A binder for this site on a C40 family peptidase from Rhodococcus faces a surface made mostly of loops, where aromatic rings lie among exposed backbone groups and polar side chains. The chemical problem is to cover the rings while giving partners to the polar atoms that lose their water.

The target sequence is: MSLLQPTIAPLHIAPPDQVPAVPFESPAPVVSQFNADPIEQAPLPLTAPTHGQQALAAAESKLGAPYVWGETGPDSFDCSGLAQWAYMQAGVSIPRTTYDQAVGGVPVSEQDLEPGDLVLFYGGEHVGLYAGNGEVVHAPTSGQSVKRAPLDSMPFYRARRY

The starting binder, a nanobody, is: QVQLVESGGGLVQAGGSLRLSCAASGSISRIHQMGWYRQAPGKQRELVAAIIGGRFLNYADSVKGRFTISRDNAKNTVYLQMNSLKPGDTAVYYCNLLIRDRGRGYEYWGQGTQVTVSS

Co-folded model of the target and the binder:
Amino acid sequence: MSLLQPTIAPLHIAPPDQVPAVPFESPAPVVSQFNADPIEQAPLPLTAPTHGQQALAAAESKLGAPYVWGETGPDSFDCSGLAQWAYMQAGVSIPRTTYDQAVGGVPVSEQDLEPGDLVLFYGGEHVGLYAGNGEVVHAPTSGQSVKRAPLDSMPFYRARRY
Amino acid sequence: QVQLVESGGGLVQAGGSLRLSCAASGSISRIHQMGWYRQAPGKQRELVAAIIGGRFLNYADSVKGRFTISRDNAKNTVYLQMNSLKPGDTAVYYCNLLIRDRGRGYEYWGQGTQVTVSS
């Protein structure tokens, strides 16, 4: 009668063996947070986040980052650079300048704004991302940082959805 | 390359007026913004007034109704008319210019001019 090695007790949890090495070639649907704690995983939404929602989340991750004219991130931004960088995090390429951003995507009326929509102000001289609840996230100007602002604090020009 | 030269600073009693000028020279391409910032000792530089896209005016709340920004397009000169000055307006005032040239953004600052408002 050969003795089977006793089953290893599940007390080998001490090391962080949480990761079977996740190689780069893992085909990664959005399951990267699957190893996250179950409480932070409220039931998954019925739909995936929109590109706008993803871009807005990226822009919000940069609140407090300095405004620098001509910069596109990741550490400093101008207004259209923040918008471009934010959409790049969502896998969407949008143009560099506010002028080109103002004519791309599809037009959106002010009353139909959704999170992540680009809002152009000052006749197309400035841009922010709509954050819901009458607010935008934007890189305002030199000497300031990425912040939230009321939508009605700047003269509305148009909005675009990418 | 662009140079900004401020003038018009000085000492003035509270309630008085000053007019600042900023002349821009050099290779000036599409101007996005011309404006004035100020910095008091021990404080961060703050926006005072700007002309955006050559026509939209933006003012800090602390100066609305007292300060007026304007420009002379032919001379690439921006002005700040400062009326009803208060001791709290004491600062170094800096001219700022944001331009776009061949898809790149450039930012220029003047050397600053002192404004001192005595009580």

Residues are numbered sequentially along each chain, not by an antibody scheme. Every structure and outcome here is a computed prediction, and no binding has been measured.

At the start, the binder's CDR3 lies against target W69, and its CDR2 against target Y122, G123, E125 and P155. Binder H32 touches target W69 and hydrogen-bonds to target E125, while binder Q33, Y37 and E107 hydrogen-bond to the target's T141–S142 loop. Each variant is built on, and compared with, the best design so far, called the working design.

## N58K, L98R and G105L

Binder N58, in CDR2, grazes target Y122. In CDR3, L98 packs against target W69 and G105 brushes the same residue. With all three mutated, the modelled interaction gets much weaker, and no reliable pose emerges. Added charge or bulk beside the tryptophan could be responsible, but the mutations cannot be judged separately.

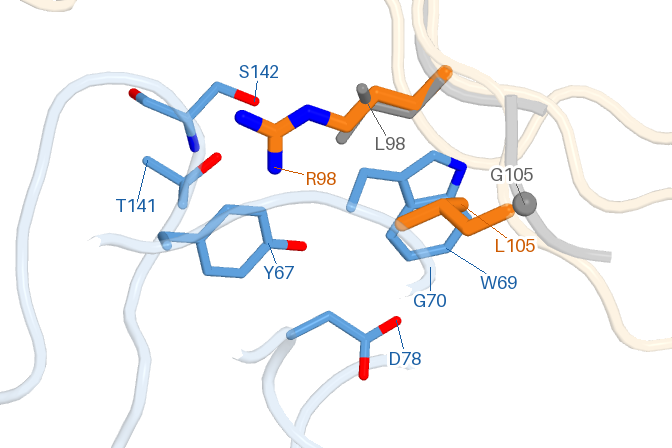
L98R and G105L are laid onto the earlier pose near target Y67, W69 and S142, with old side chains gray, new ones orange and target residues blue. Only one of the repeated predictions is pictured each time, with dashes for its possible hydrogen bonds; the text counts only contacts that most of the models share.

## I52M, I99V and E107T

Binder I52 rests on target Y122 and E125, the backbone of I99 hydrogen-bonds to target W69, and E107 hydrogen-bonds to target S142. This variant is a far poorer predicted binder, with no convincing placement. Threonine may be too short to reach the serine, and methionine may fit less snugly than branched isoleucine.

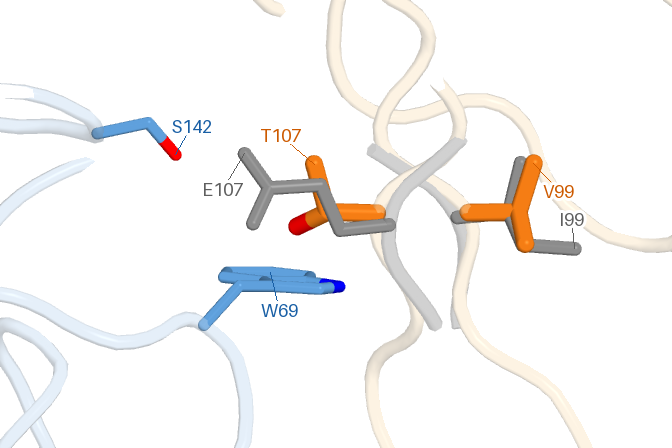
E107T and I99V are overlaid on the earlier pose beside target W69 and S142.

## L98R and G105L

These CDR3 mutations return without N58K, again replacing the leucine that packs on target W69 and the glycine that skims it. The modelled interface deteriorates sharply and the pose is uncertain. The pair is therefore damaging even without the lysine. Burying an arginine in place of leucine is a plausible cost, though G105L may contribute.

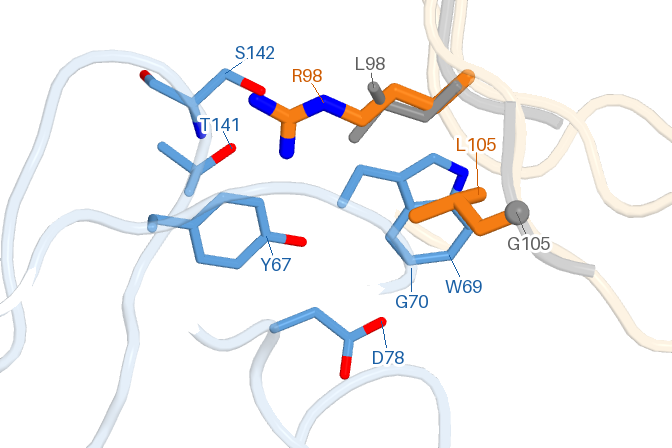
L98R and G105L appear on the earlier pose among target Y67, W69, G70 and S142.

## F56Y and G105Q

Binder F56, in CDR2, packs against target Y122, G123 and P155, whereas G105 has only its faint contact with target W69. The modelled interaction gets stronger, and both mutations enter the working design.

In a shifted pose, Y56 still covers target Y122 and G123 and hydrogen-bonds to the G123 backbone, though it leaves P155. Q105 packs on target W69 and G70 and hydrogen-bonds to target D78 and R96. Each mutation adds a polar group that finds a partner, so either or both could explain the gain.

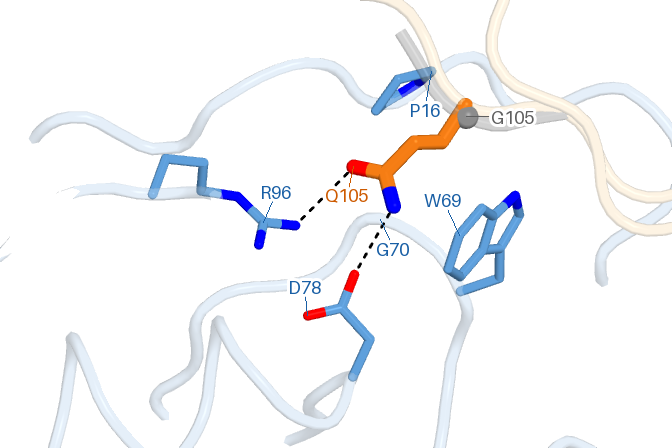
G105Q is shown near target W69, G70, D78 and R96, with the old binder laid onto the new pose.

## N58D, Y106E and E107M

Binder N58 lightly touches target Y122, the Y106 backbone hydrogen-bonds to target W69, and E107 bonds to target S142. The result is a much poorer predicted binder that lacks a dependable pose. Methionine is a poor substitute for a carboxylate as a hydrogen-bond acceptor, and losing the tyrosine ring might unsettle CDR3. The added acid at 58 cannot be excluded either.

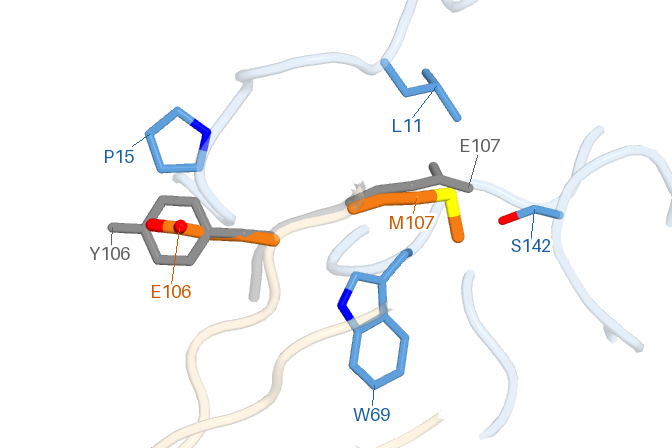
E107M and Y106E are superimposed on the earlier pose near target W69 and S142.

## G53A

Binder G53, in CDR2, makes only glancing contact with target E125. When it gains a methyl group, the modelled interface deteriorates greatly. A53 packs against that glutamate and the pose shifts, so more contact is not necessarily better. The methyl may crowd the carboxylate, or the loop may need a backbone shape that only glycine adopts easily.

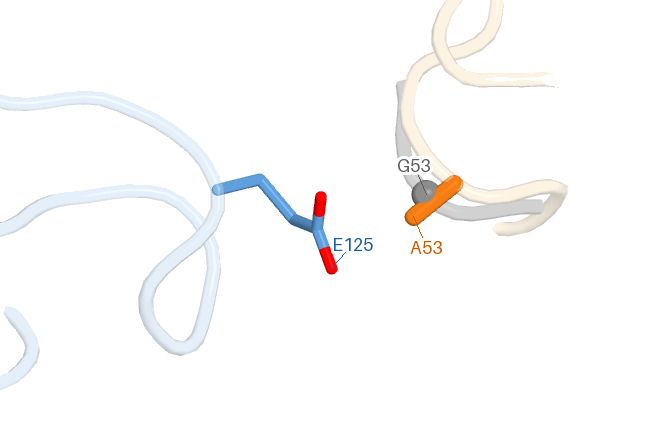
G53A is shown beside target E125.

## L98M

Binder L98 packs against target W69 from CDR3. Methionine in its place makes a better predicted binder and is carried forward. The pose adjusts, and M98 touches both target W69 and S142. Its longer, unbranched side chain probably fills the space between the two loops while keeping the tryptophan's neighbour uncharged and hydrophobic.

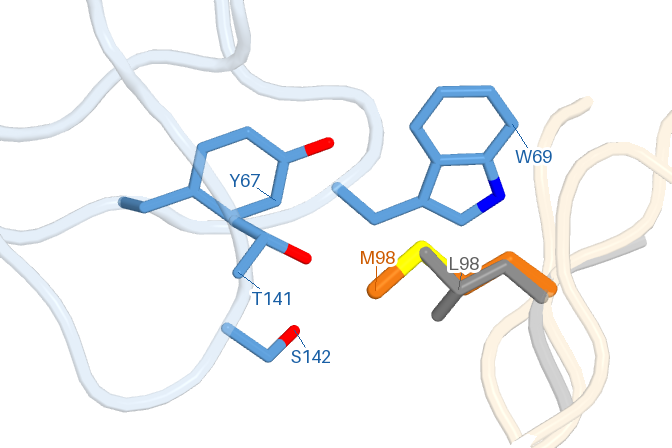
L98M is shown among target Y67, W69, T141 and S142.

## G53Y and I99L

Binder G53 sits at the edge of target E125, and I99 uses its backbone to bond to target W69. The modelled interaction gets far weaker, leaving no trustworthy pose. Since even alanine is costly at 53, the tyrosine is the likelier cause, although I99L is not tested alone.

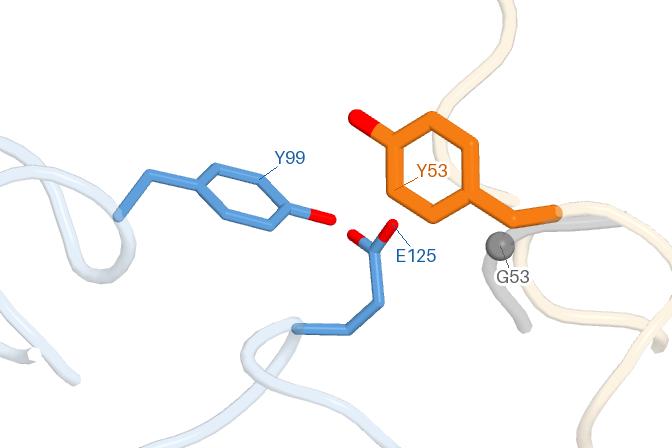
G53Y is laid onto the earlier pose near target Y99 and E125.

## Y56N

In the working design, binder Y56 packs on target Y122, G123 and, once more, P155. Asparagine makes this a much poorer predicted binder, with no settled placement. A small amide can form hydrogen bonds but cannot cover this patch as a ring does, which suggests that broad packing is the position's main job.

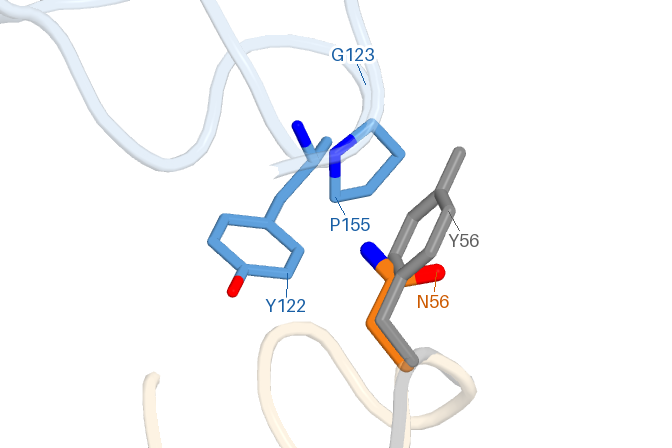
Y56N is overlaid on the earlier pose against target Y122, G123 and P155.

## E107Y

Binder E107 now packs on target W69 as well as hydrogen-bonding to target S142. With tyrosine here, the modelled interface deteriorates severely and no pose is reliable. The rigid ring probably cannot put an acceptor where the carboxylate sits. The earlier variants with threonine or methionine here fit that reading, though they carry other mutations.

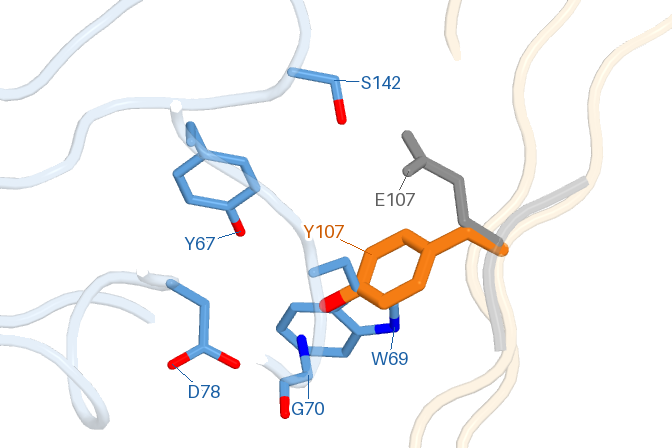
E107Y appears on the earlier pose near target Y67, W69 and S142.

## Y106D

Binder Y106 hydrogen-bonds to target W69 through its backbone, which any replacement side chain leaves in place chemically. The modelled interaction gets weaker with aspartate. D106 keeps that bond, but the pose shifts: binder R30 loses its packing and hydrogen bond with target Y99, and binder Q105 loses its bond to target D78. The tyrosine may therefore help position the binder for contacts elsewhere.

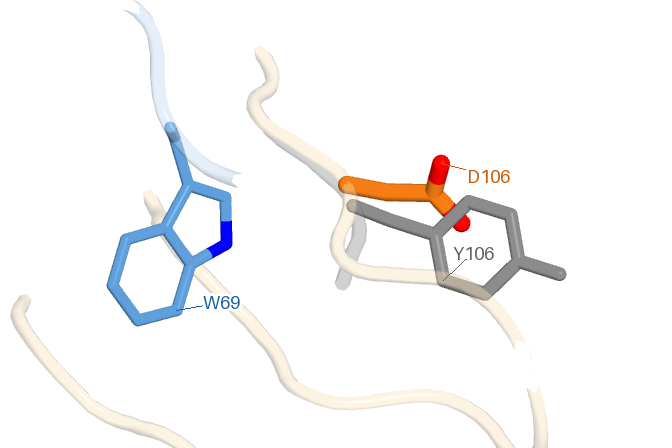
Y106D is shown next to target W69.

## I52K and Y56W

Both mutations lie in CDR2, where binder I52 packs on target Y122 and E125, and Y56 on target Y122, G123 and P155. The variant is a far poorer predicted binder, and its position on the target is unresolved. Lysine might seem suited to the glutamate, but it gives up compact hydrophobic packing. Tryptophan may also be too large for its patch.

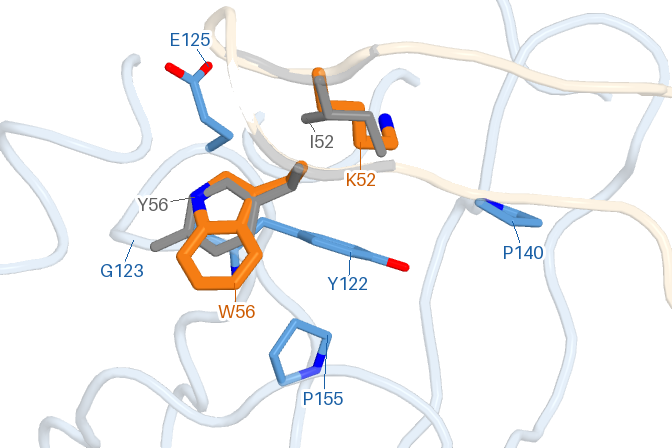
Y56W and I52K are superimposed on the earlier pose near target Y122, G123, E125 and P155.

## R30Y, L57P and I99L

Binder R30, in CDR1, packs on and hydrogen-bonds to target Y99. L57, in CDR2, has no lasting target contact, and the I99 backbone bonds to target W69. The modelled interface improves, and all three mutations join the working design.

Y30 hydrogen-bonds to both target Y99 and E125, L99 retains the backbone bond, and P57 still makes no steady contact. The link to the glutamate is a plausible benefit, but proline could also help by stiffening CDR2, so no single mutation earns the credit. Leucine's acceptance at 99 supports blaming the tyrosine in the earlier G53Y variant.

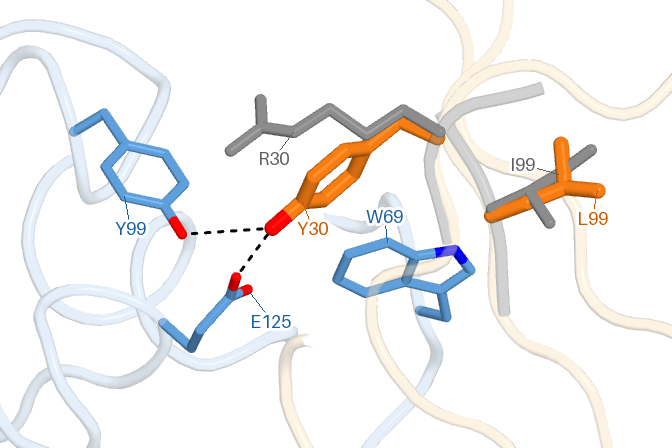
R30Y and I99L are shown with target W69, Y99 and E125.

## G53Q

Binder G53 only just reaches target E125, and glutamine offers a side chain that could donate a hydrogen bond to it. The modelled interaction gets much weaker, with no credible pose. Small, aromatic and polar replacements now share this outcome, pointing to limited room or a backbone requirement for glycine.

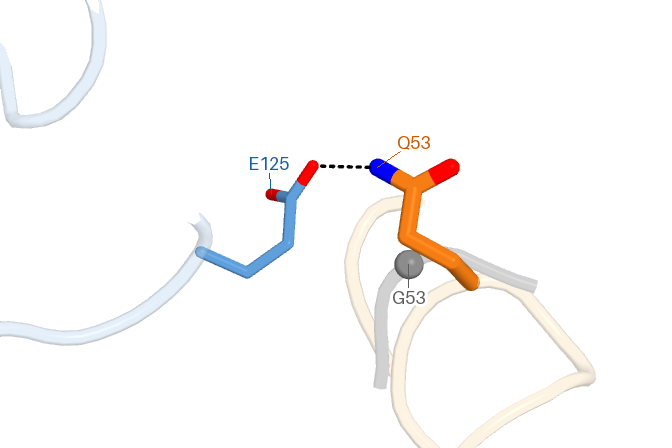
G53Q is laid onto the earlier pose beside target E125.

## H32N, I52W and Y56W

Binder H32, in CDR1, packs on target W69 and E125 and hydrogen-bonds to the latter. I52 rests on target Y122 and E125, and Y56 on target Y122 and G123. The modelled interface deteriorates drastically and yields no firm pose. The tryptophans may crowd each other around the target's tyrosine, while asparagine may be too small to span the histidine's partners.

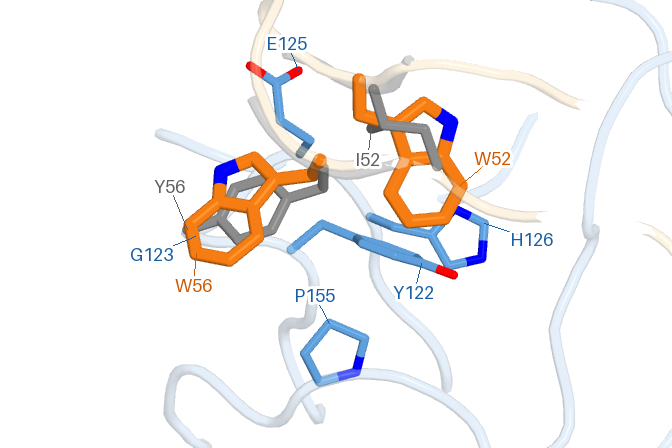
Y56W and I52W are overlaid on the earlier pose near target Y122, G123, E125 and P155.

## The resulting design

The best design overall carries R30Y, F56Y, L57P, L98M, I99L and G105Q. It is a far better predicted binder than the start, although its interface is modelled with only moderate confidence. Binder Y56 and Q105 keep their packing but no longer show their earlier hydrogen bonds, and binder R100 also packs on target W69.

Its sequence is: QVQLVESGGGLVQAGGSLRLSCAASGSISYIHQMGWYRQAPGKQRELVAAIIGGRYPNYADSVKGRFTISRDNAKNTVYLQMNSLKPGDTAVYYCNLMLRDRGRQYEYWGQGTQVTVSS

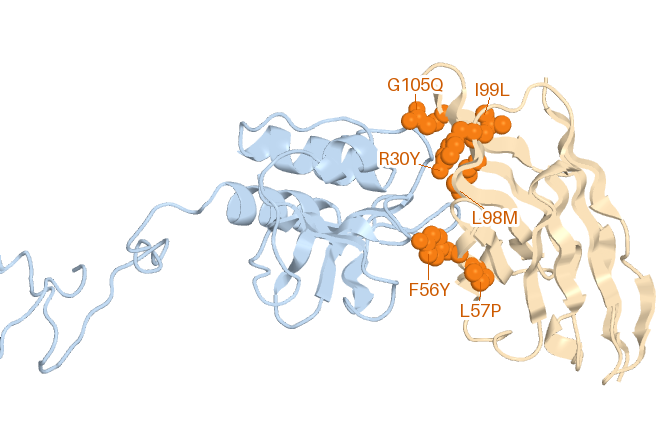
The final complex shows the target in pale blue and the binder in pale orange, with side chains that differ from the start as orange spheres.

## What the target wants

The predictions favor a binder that surrounds target W69, with methionine at 98, packing from Q105 and backbone hydrogen bonds from 99 and 106. Tyrosine is preferred to aspartate at 106. At the target's T141–S142 loop they favor keeping binder E107 as an acceptor, alongside Q33 and Y37, which remain untested.

Against target Y122, G123 and E125, they favor a phenylalanine or tyrosine ring at binder position 56 and glycine at 53. Compact I52 and the hydrogen-bonding rings of H32 and Y30 complete this face, though their support comes only from combined mutations.

The clearest things to avoid are a side chain at 53, a small polar residue at 56, aspartate at 106 and tyrosine at 107. Arginine at 98, replacements for I52 and tryptophan at 56 are also suspect, but each appears only with other changes.